Engineer: The target is a type II toxin-antitoxin system RelE/ParE family toxin from Haloferacales: MSVARLKETLESLSKTVFEKQFRLDYQDLEDKVQEAVAEAIEELATEYLTEPWNHPQVKYIPDQGEIWRLKIGNQGKDIDHRIFFDINDEGLVFLTVEHRDHAYQS

The starting nanobody, numbered sequentially, is: QVQLQESGGGLVQAGGSLRLSCAKSGRTSRIFETGWFRQAPGKEREFVAAISRFRGSTNYADSVKGRFTILRDKGMNTAYLQMNSLEPEDTAVYYCAAGRHYSRTGLDVDFWGQGTQVTVSS

Predicted structure:
């Protein structure tokens, strides 16, 4: 995926916020993971914005500060990551992204 | 608002151990860092330890490295400070601190607990 497509996707999302931790995590991801993350966020923020909980890979995590997790990829694969986010009046607030083996456990 | 409640303080003999707990409640979704500061009589409040919420990265003041361990619960509402090999110089009120950013000075701390007294007798 090109850097230009990524910048276009993120800049066009109207109801999203990217916390500093998420931006740092994202920058450290391999290109193909960055592409998968950008695609997952675009889908969540466009097709599921009003009801993110309807996304099949989203799970609510009440005991970890009442945040949400979006799973991307498949177990044991190069892309097997978790995106953690909050939902509030700013829209979707992306907190961090990590590979499953290093991610904040629910 | 976020509320922080410390527990586990008390009186202990030098060389002993204590474990402090900090329970977080309220809207904790934007809390990225939890840690401990302490204030001894007549001194400035000083940094003790911090742990990042998502990565689990830890930071310690030099004076406590190797003796204190900051931990978090898997359920993530509670942070702990395991204090071993306690010395009289560790006597202080210990404050839980939490916020969006790591803060060694305390200036960027968003929420403070009420404090719990730790007294180490010789």
């Amino acid at each position: 995926m090109s850097v230009a497509r990524l910048k276009e996707t993120l800049e066009s999302l109207s109801k999203t916020v990217f916390e500093k931790q998420f931006r740092l995590d994202y920058q450290d991801l391999e290109d193909k993971v960055q592409e998968a993350v950008a695609e997952a966020i675009e889908e969540l923020a466009t097709e599921y914005l009003t009801e993110p909980w309807n996304h099949p890979q989203v799970k609510y995590i009440p005991d970890q500060g009442e945040i949400w997790r979006l799973k991307i990829g498949n177990q044991g694969k190069d892309i097997d990551h978790r995106i953690f986010f909050d939902i509030n009046d700013e829209g979707l607030v992306f907190l961090t992204v990590e590979h499953r083996d290093h991610a904040y456990q629910s | 608002q976020v509320q922080l409640q410390e527990s586990g303080g008390g009186l202990v003999q030098a060389g002993g151990s204590l474990r402090l707990s900090c329970a977080k409640s309220g809207r904790t979704s934007r809390i990225f860092e939890t840690g401990w500061f302490r204030q001894a009589p007549g001194k400035e409040r000083e940094f003790v330890a911090a742990i990042s919420r998502f990565r689990g990265s830890t930071n310690y003041a030099d004076s406590v490295k190797g003796r204190f361990t900051i931990l978090r619960d898997k359920g993530m509402n509670t942070a702990y400070l395991q204090m071993n090999s306690l010395e009289p110089e560790d006597t202080a009120v210990y404050y839980c601190a939490a916020g969006r950013h790591y803060s060694r000075t305390g200036l960027d701390v968003d929420f403070w607990g009420q404090g719990t007294q730790v007294t180490v007798s010789s």

Analyst: All structures and effects here come from computational prediction, not measurement.

Engineer: What happens with serine 29 to alanine in the binder's CDR1 and arginine 55 to leucine in CDR2?

Analyst: This mutant is predicted to bind worse. Originally, Ser29 hydrogen-bonds to target Asp86 and Gly65, and Arg55 forms a salt bridge with target Asp25. Both polar side chains go, but with no reliable pose, neither loss can be singled out.

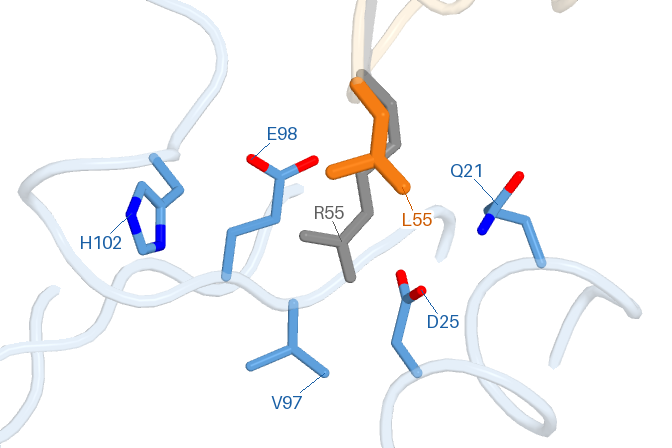
Arginine 55 to leucine, overlaid on the starting pose near target Asp25 and Glu98, with the old side chain gray, the new orange and target residues blue. Here and below, any dashes link polar atoms that lie close in one sampled model; the text goes by what most predictions agree on, which may be fewer bonds.

Engineer: And phenylalanine 32 to leucine, in CDR1?

Analyst: It is predicted to bind better and becomes the template. Phe32 lies against target Glu19, Gln21 and Leu95; leucine keeps only Gln21. The pose shifts, and binder Phe54 gains target Gln64 and Phe84, so the smaller side chain may let CDR2 settle better.

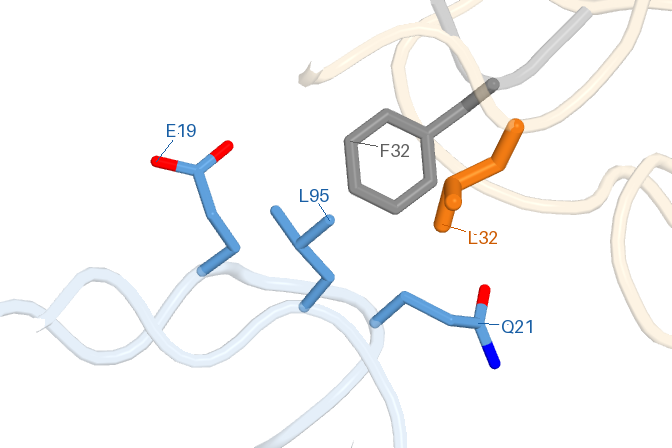
Phenylalanine 32 to leucine, with target Glu19, Gln21 and Leu95.

Engineer: How about arginine 100 to leucine with histidine 101 to leucine, in CDR3?

Analyst: The pair is predicted to bind better, and both join the template. Leu100 gives up arginine's salt bridge to target Glu19 and only grazes Gln21. Leu101, like histidine, rests on target Lys20 and Gln21, whose aliphatic stretches may suit it. Either replacement could be responsible.

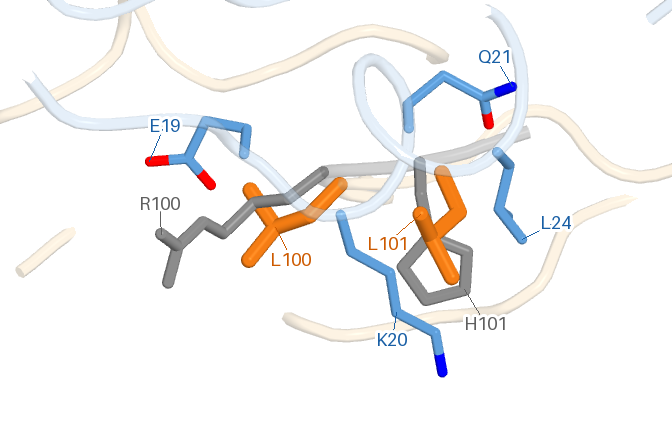
Arginine 100 and histidine 101 to leucine, with target Glu19, Lys20 and Gln21.

Engineer: Next door, tyrosine 102 to arginine?

Analyst: Predicted binding is about the same, so the template stays. Arginine retains tyrosine's backbone hydrogen bond to target Gln21, adding salt bridges to Asp25 and Glu98 and a hydrogen bond to Thr96. Binder Phe54 loses target Leu95, however, perhaps cancelling the gains.

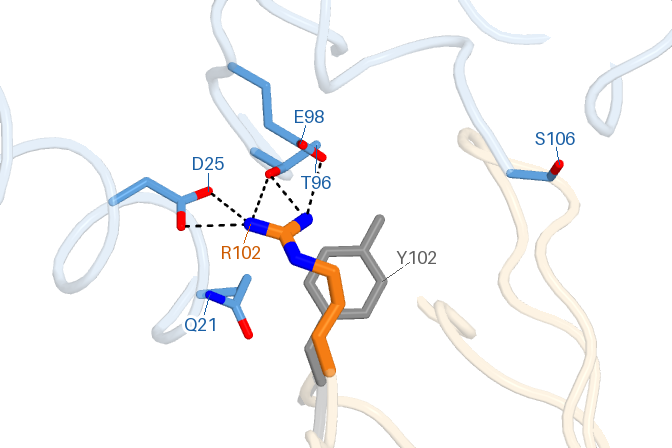
Tyrosine 102 to arginine, with target Gln21, Asp25, Thr96 and Glu98.

Engineer: Tyrosine 102 to leucine, together with serine 103 to glutamine?

Analyst: That mutant is predicted to bind much worse. Tyr102 sits against target Gln21, while Ser103 has no lasting contact. The replacements yield no dependable pose, leaving the cause open.

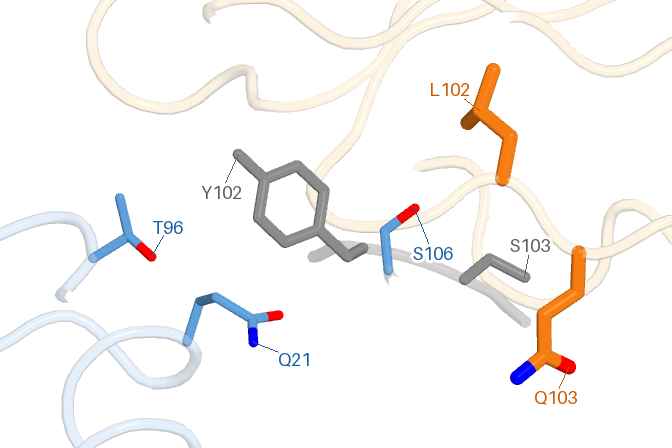
Tyrosine 102 to leucine and serine 103 to glutamine, overlaid on the template pose near target Gln21 and Thr96.

Engineer: Back in CDR1, what does arginine 30 to histidine do?

Analyst: It is predicted to bind far worse. The salt bridge to target Glu19 becomes a hydrogen bond, and histidine touches target Leu95. The pose moves, and framework Met76 leaves target Gln64 and Gly65. A short, mostly neutral ring seems a poor substitute for a long cation.

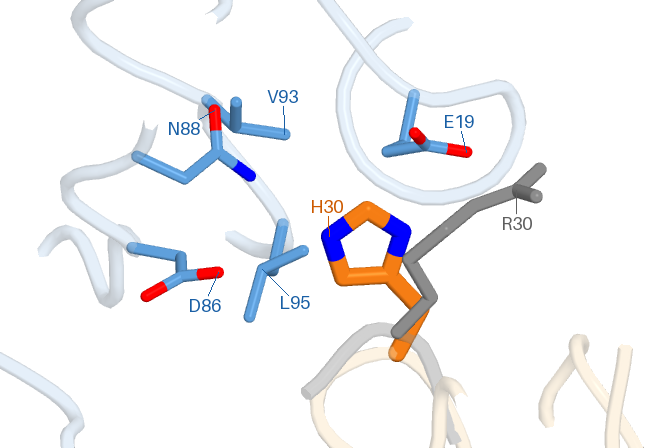
Arginine 30 to histidine, with target Glu19 and Leu95.

Engineer: What about arginine 30 to lysine plus arginine 55 to lysine?

Analyst: These are predicted to bind worse. Lys30 preserves the bridge to target Glu19. Arg55 bridges to target Glu98 in this template, whereas Lys55 merely touches it. That loss may matter, though neither replacement appears alone.

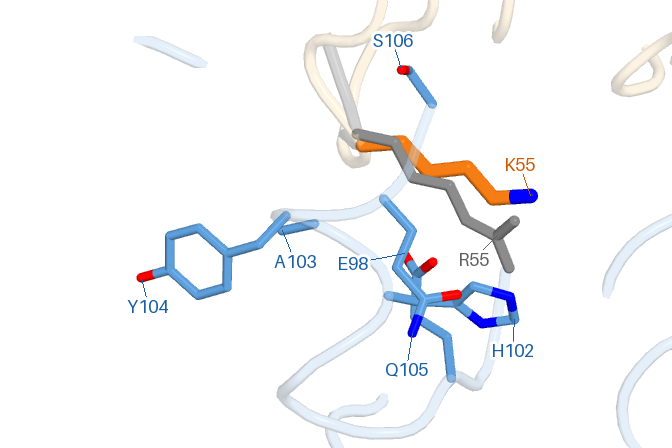
Arginine 55 to lysine, with target Glu98 and His102.

Engineer: And tyrosine 102 to phenylalanine?

Analyst: It is predicted to bind much worse, with no trustworthy pose. Only a hydroxyl goes, and Tyr102 bonds to target Gln21 through its backbone, so the contacts don't explain this. Since arginine is tolerated on this template, a polar tip may matter.

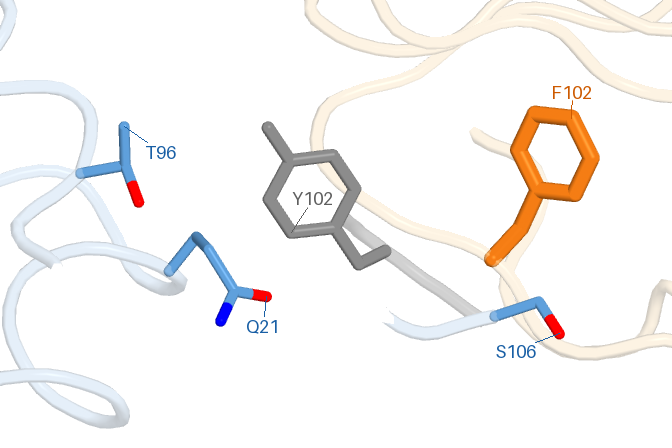
Tyrosine 102 to phenylalanine, with target Gln21 and Thr96.

Engineer: In CDR2, phenylalanine 54 to histidine?

Analyst: The mutant is predicted to bind far worse. Phe54 nestles among target Gln64, Ile67, Phe84, Leu95 and Thr96. Histidine loses Gln64 and Leu95 while hydrogen-bonding to target Glu98. This largely hydrophobic patch probably prefers a nonpolar ring.

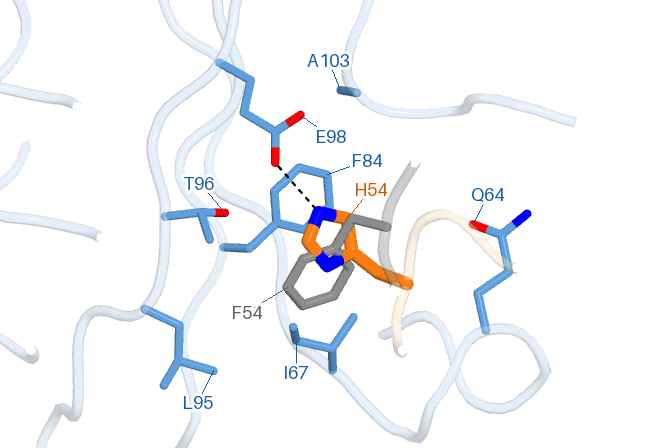
Phenylalanine 54 to histidine, with target Ile67, Phe84, Leu95 and Glu98.

Engineer: How does arginine 30 to aspartate fare?

Analyst: It is predicted to bind much worse, and no credible pose emerges. An acid replaces the salt-bridge partner of target Glu19, plausibly turning attraction into repulsion.

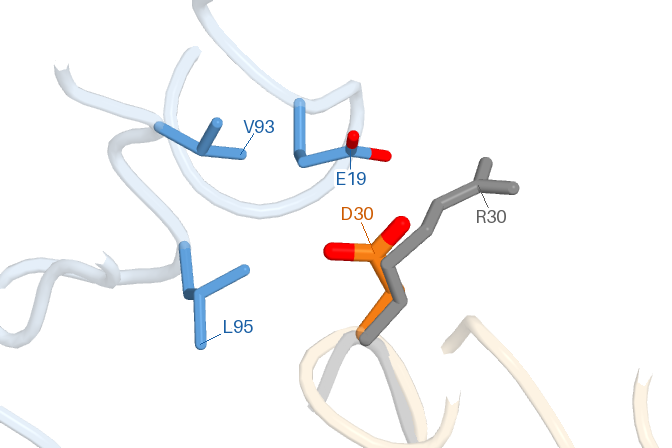
Arginine 30 to aspartate, overlaid on the template pose near target Glu19.

Engineer: Phenylalanine 54 to tyrosine?

Analyst: This too is predicted to bind far worse. Its placement is uncertain, but the patch around target Ile67, Phe84 and Leu95 may have neither room nor a partner for the added hydroxyl.

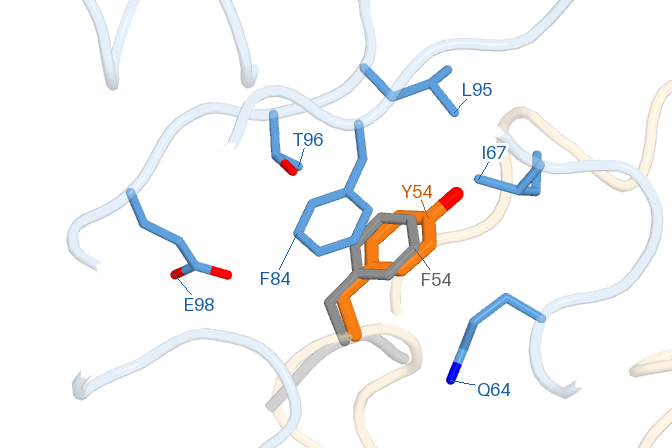
Phenylalanine 54 to tyrosine, with target Ile67, Phe84 and Leu95.

Engineer: And serine 29 to tyrosine?

Analyst: This one is predicted to bind better and becomes the template. Serine's hydrogen bond to target Asp86 gives way to a ring lying against Asp86 and Val93. Covering more of these target strands apparently outweighs the lost bond.

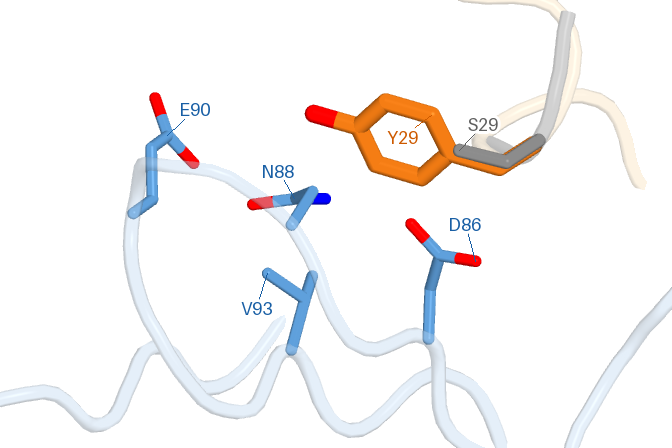
Serine 29 to tyrosine, with target Asp86 and Val93.

Engineer: What about phenylalanine 54 to leucine with aspartate 108 to glutamate in CDR3?

Analyst: Together they are predicted to bind much worse. Leu54 loses target Leu95 and Thr96, along with the backbone hydrogen bond Phe54 makes to target Gln105 in this template. Neither acid at binder position 108 makes steady contact, so leucine is the likelier cause.

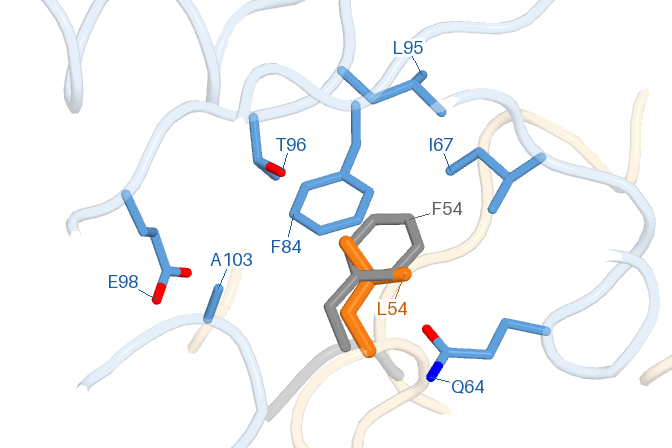
Phenylalanine 54 to leucine, with target Gln64, Ile67, Phe84 and Leu95.

Engineer: Tyrosine 29 to glycine, paired with phenylalanine 54 to leucine?

Analyst: That is predicted to bind far worse. Glycine loses target Val93 and just brushes Asp86 and Leu95, while Leu54 holds only target Ile67 and Phe84. Reduced packing at both sites could contribute.

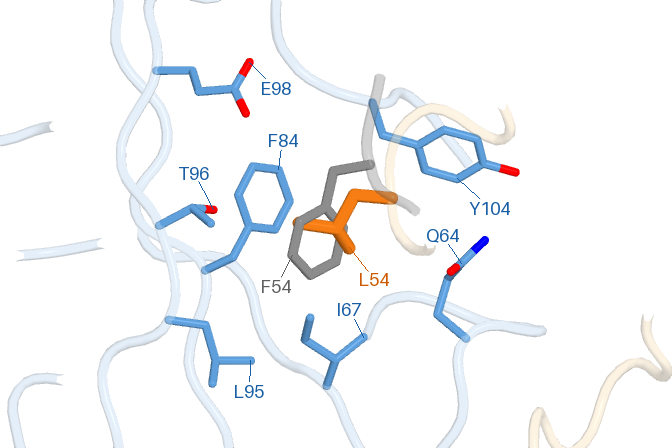
Phenylalanine 54 to leucine, with target Ile67, Phe84 and Thr96.

Engineer: And arginine 27 to asparagine in CDR1, with tyrosine 102 to methionine?

Analyst: The combination is predicted to bind much worse. In the template, Arg27 forms a salt bridge with target Glu90, and Tyr102 lies on target Gln21 and Thr96. A charge and a polar ring both go, and without a reliable pose their effects cannot be separated.

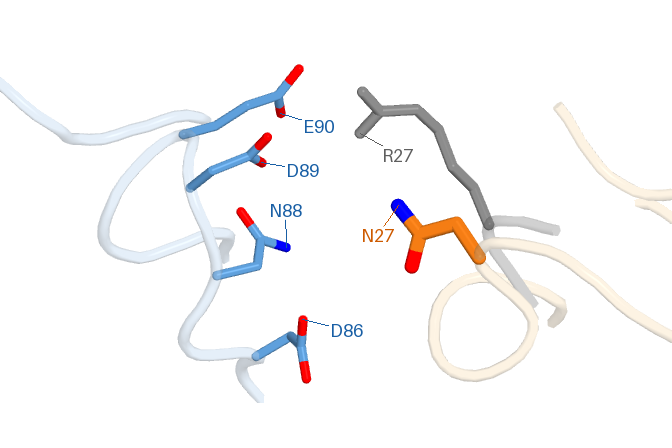
Arginine 27 to asparagine, overlaid on the template pose near target Asp89 and Glu90.

Engineer: What does phenylalanine 54 to leucine do alone?

Analyst: By itself it is predicted to bind far worse, enough to account for the drops in the paired mutants. Leucine keeps target Ile67, Phe84 and Thr96 but loses Gln64, Leu95 and the Gln105 bond. Hydrophobicity seems insufficient without the ring's size and shape.

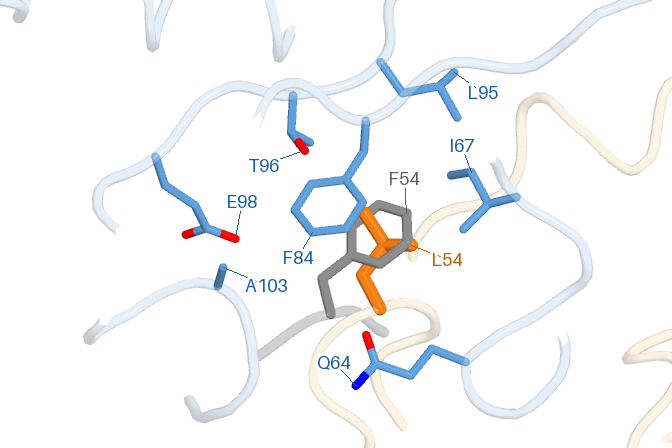
Phenylalanine 54 to leucine, with target Gln64, Ile67, Leu95 and Thr96.

Engineer: And phenylalanine 54 to leucine alongside tyrosine 102 to arginine?

Analyst: Again, it is predicted to bind much worse. Arg102 keeps tyrosine's contacts and adds a salt bridge to target Asp25, but Leu54 shows the same losses as before. The new bridge apparently cannot compensate.

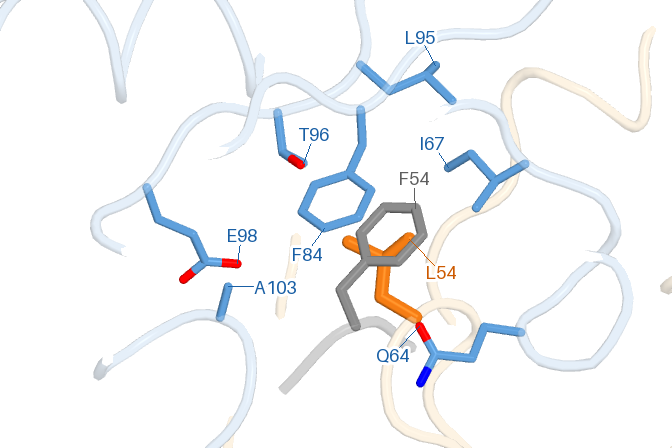
Phenylalanine 54 to leucine, with target Ile67, Phe84, Leu95 and Thr96.

Engineer: What about tyrosine 102 to arginine alone, on this template?

Analyst: Here it is predicted to bind worse, though it was neutral before Tyr29 came in. Arginine bridges to target Asp25 and hydrogen-bonds to Thr96, but binder Leu32 loses target Thr96 and Phe54 loses target Leu95. The neighbors' packing may be worth more than these polar gains.

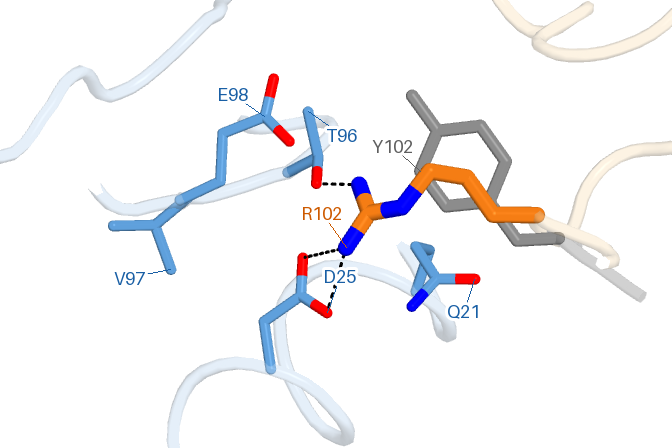
Tyrosine 102 to arginine, with target Gln21, Asp25 and Thr96.

Engineer: Tyrosine 29 to glycine with tyrosine 102 to arginine?

Analyst: This mutant is predicted to bind far worse. Arg102 bridges to target Asp25 and Glu98, but Gly29 scarcely reaches the target. The drop exceeds that for arginine alone, suggesting that Tyr29's packing on target Asp86 and Val93 matters.

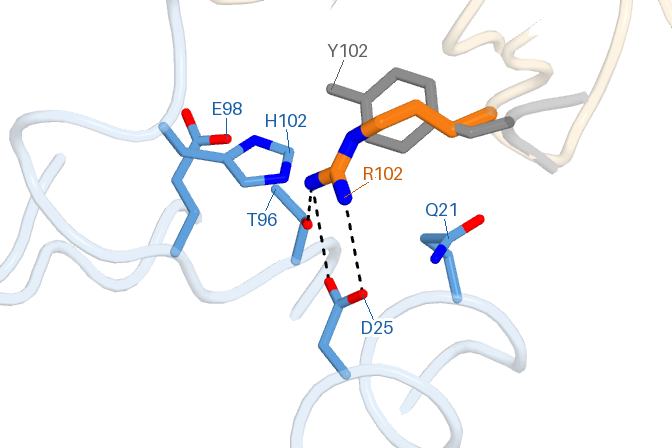
Tyrosine 102 to arginine, with target Gln21, Asp25 and Glu98.

Engineer: Which design comes out best overall?

Analyst: The template carrying Tyr29, Leu32, Leu100 and Leu101. It is predicted to bind far better than the start, with moderate confidence in its interface. Its sequence is: QVQLQESGGGLVQAGGSLRLSCAKSGRTYRILETGWFRQAPGKEREFVAAISRFRGSTNYADSVKGRFTILRDKGMNTAYLQMNSLEPEDTAVYYCAAGLLYSRTGLDVDFWGQGTQVTVSS

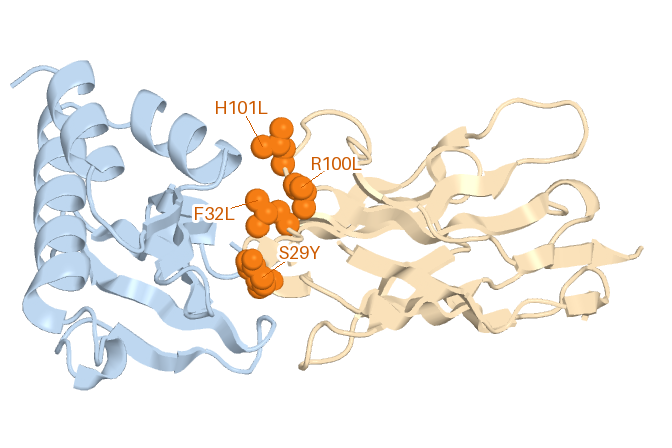
The final complex, with the target pale blue, the binder pale orange and the changed side chains as orange spheres.

Engineer: So what does this target want from a binder?

Analyst: The predictions favor phenylalanine at binder position 54, against target Ile67, Phe84 and Leu95, and tyrosine at 29, over target Asp86 and Val93. Around target Gln21, they favor leucine at 32, tyrosine at 102 and, as a pair, leucines at 100 and 101. Arg30 supplies a positive charge for target Glu19. Arg27 and Arg55 do likewise for target Glu90 and Glu98, though neither is tested alone.

They argue against smaller or more polar residues at binder position 54, histidine or aspartate at 30, a purely nonpolar side chain at 102, and extra salt bridges that come at the expense of neighboring packing.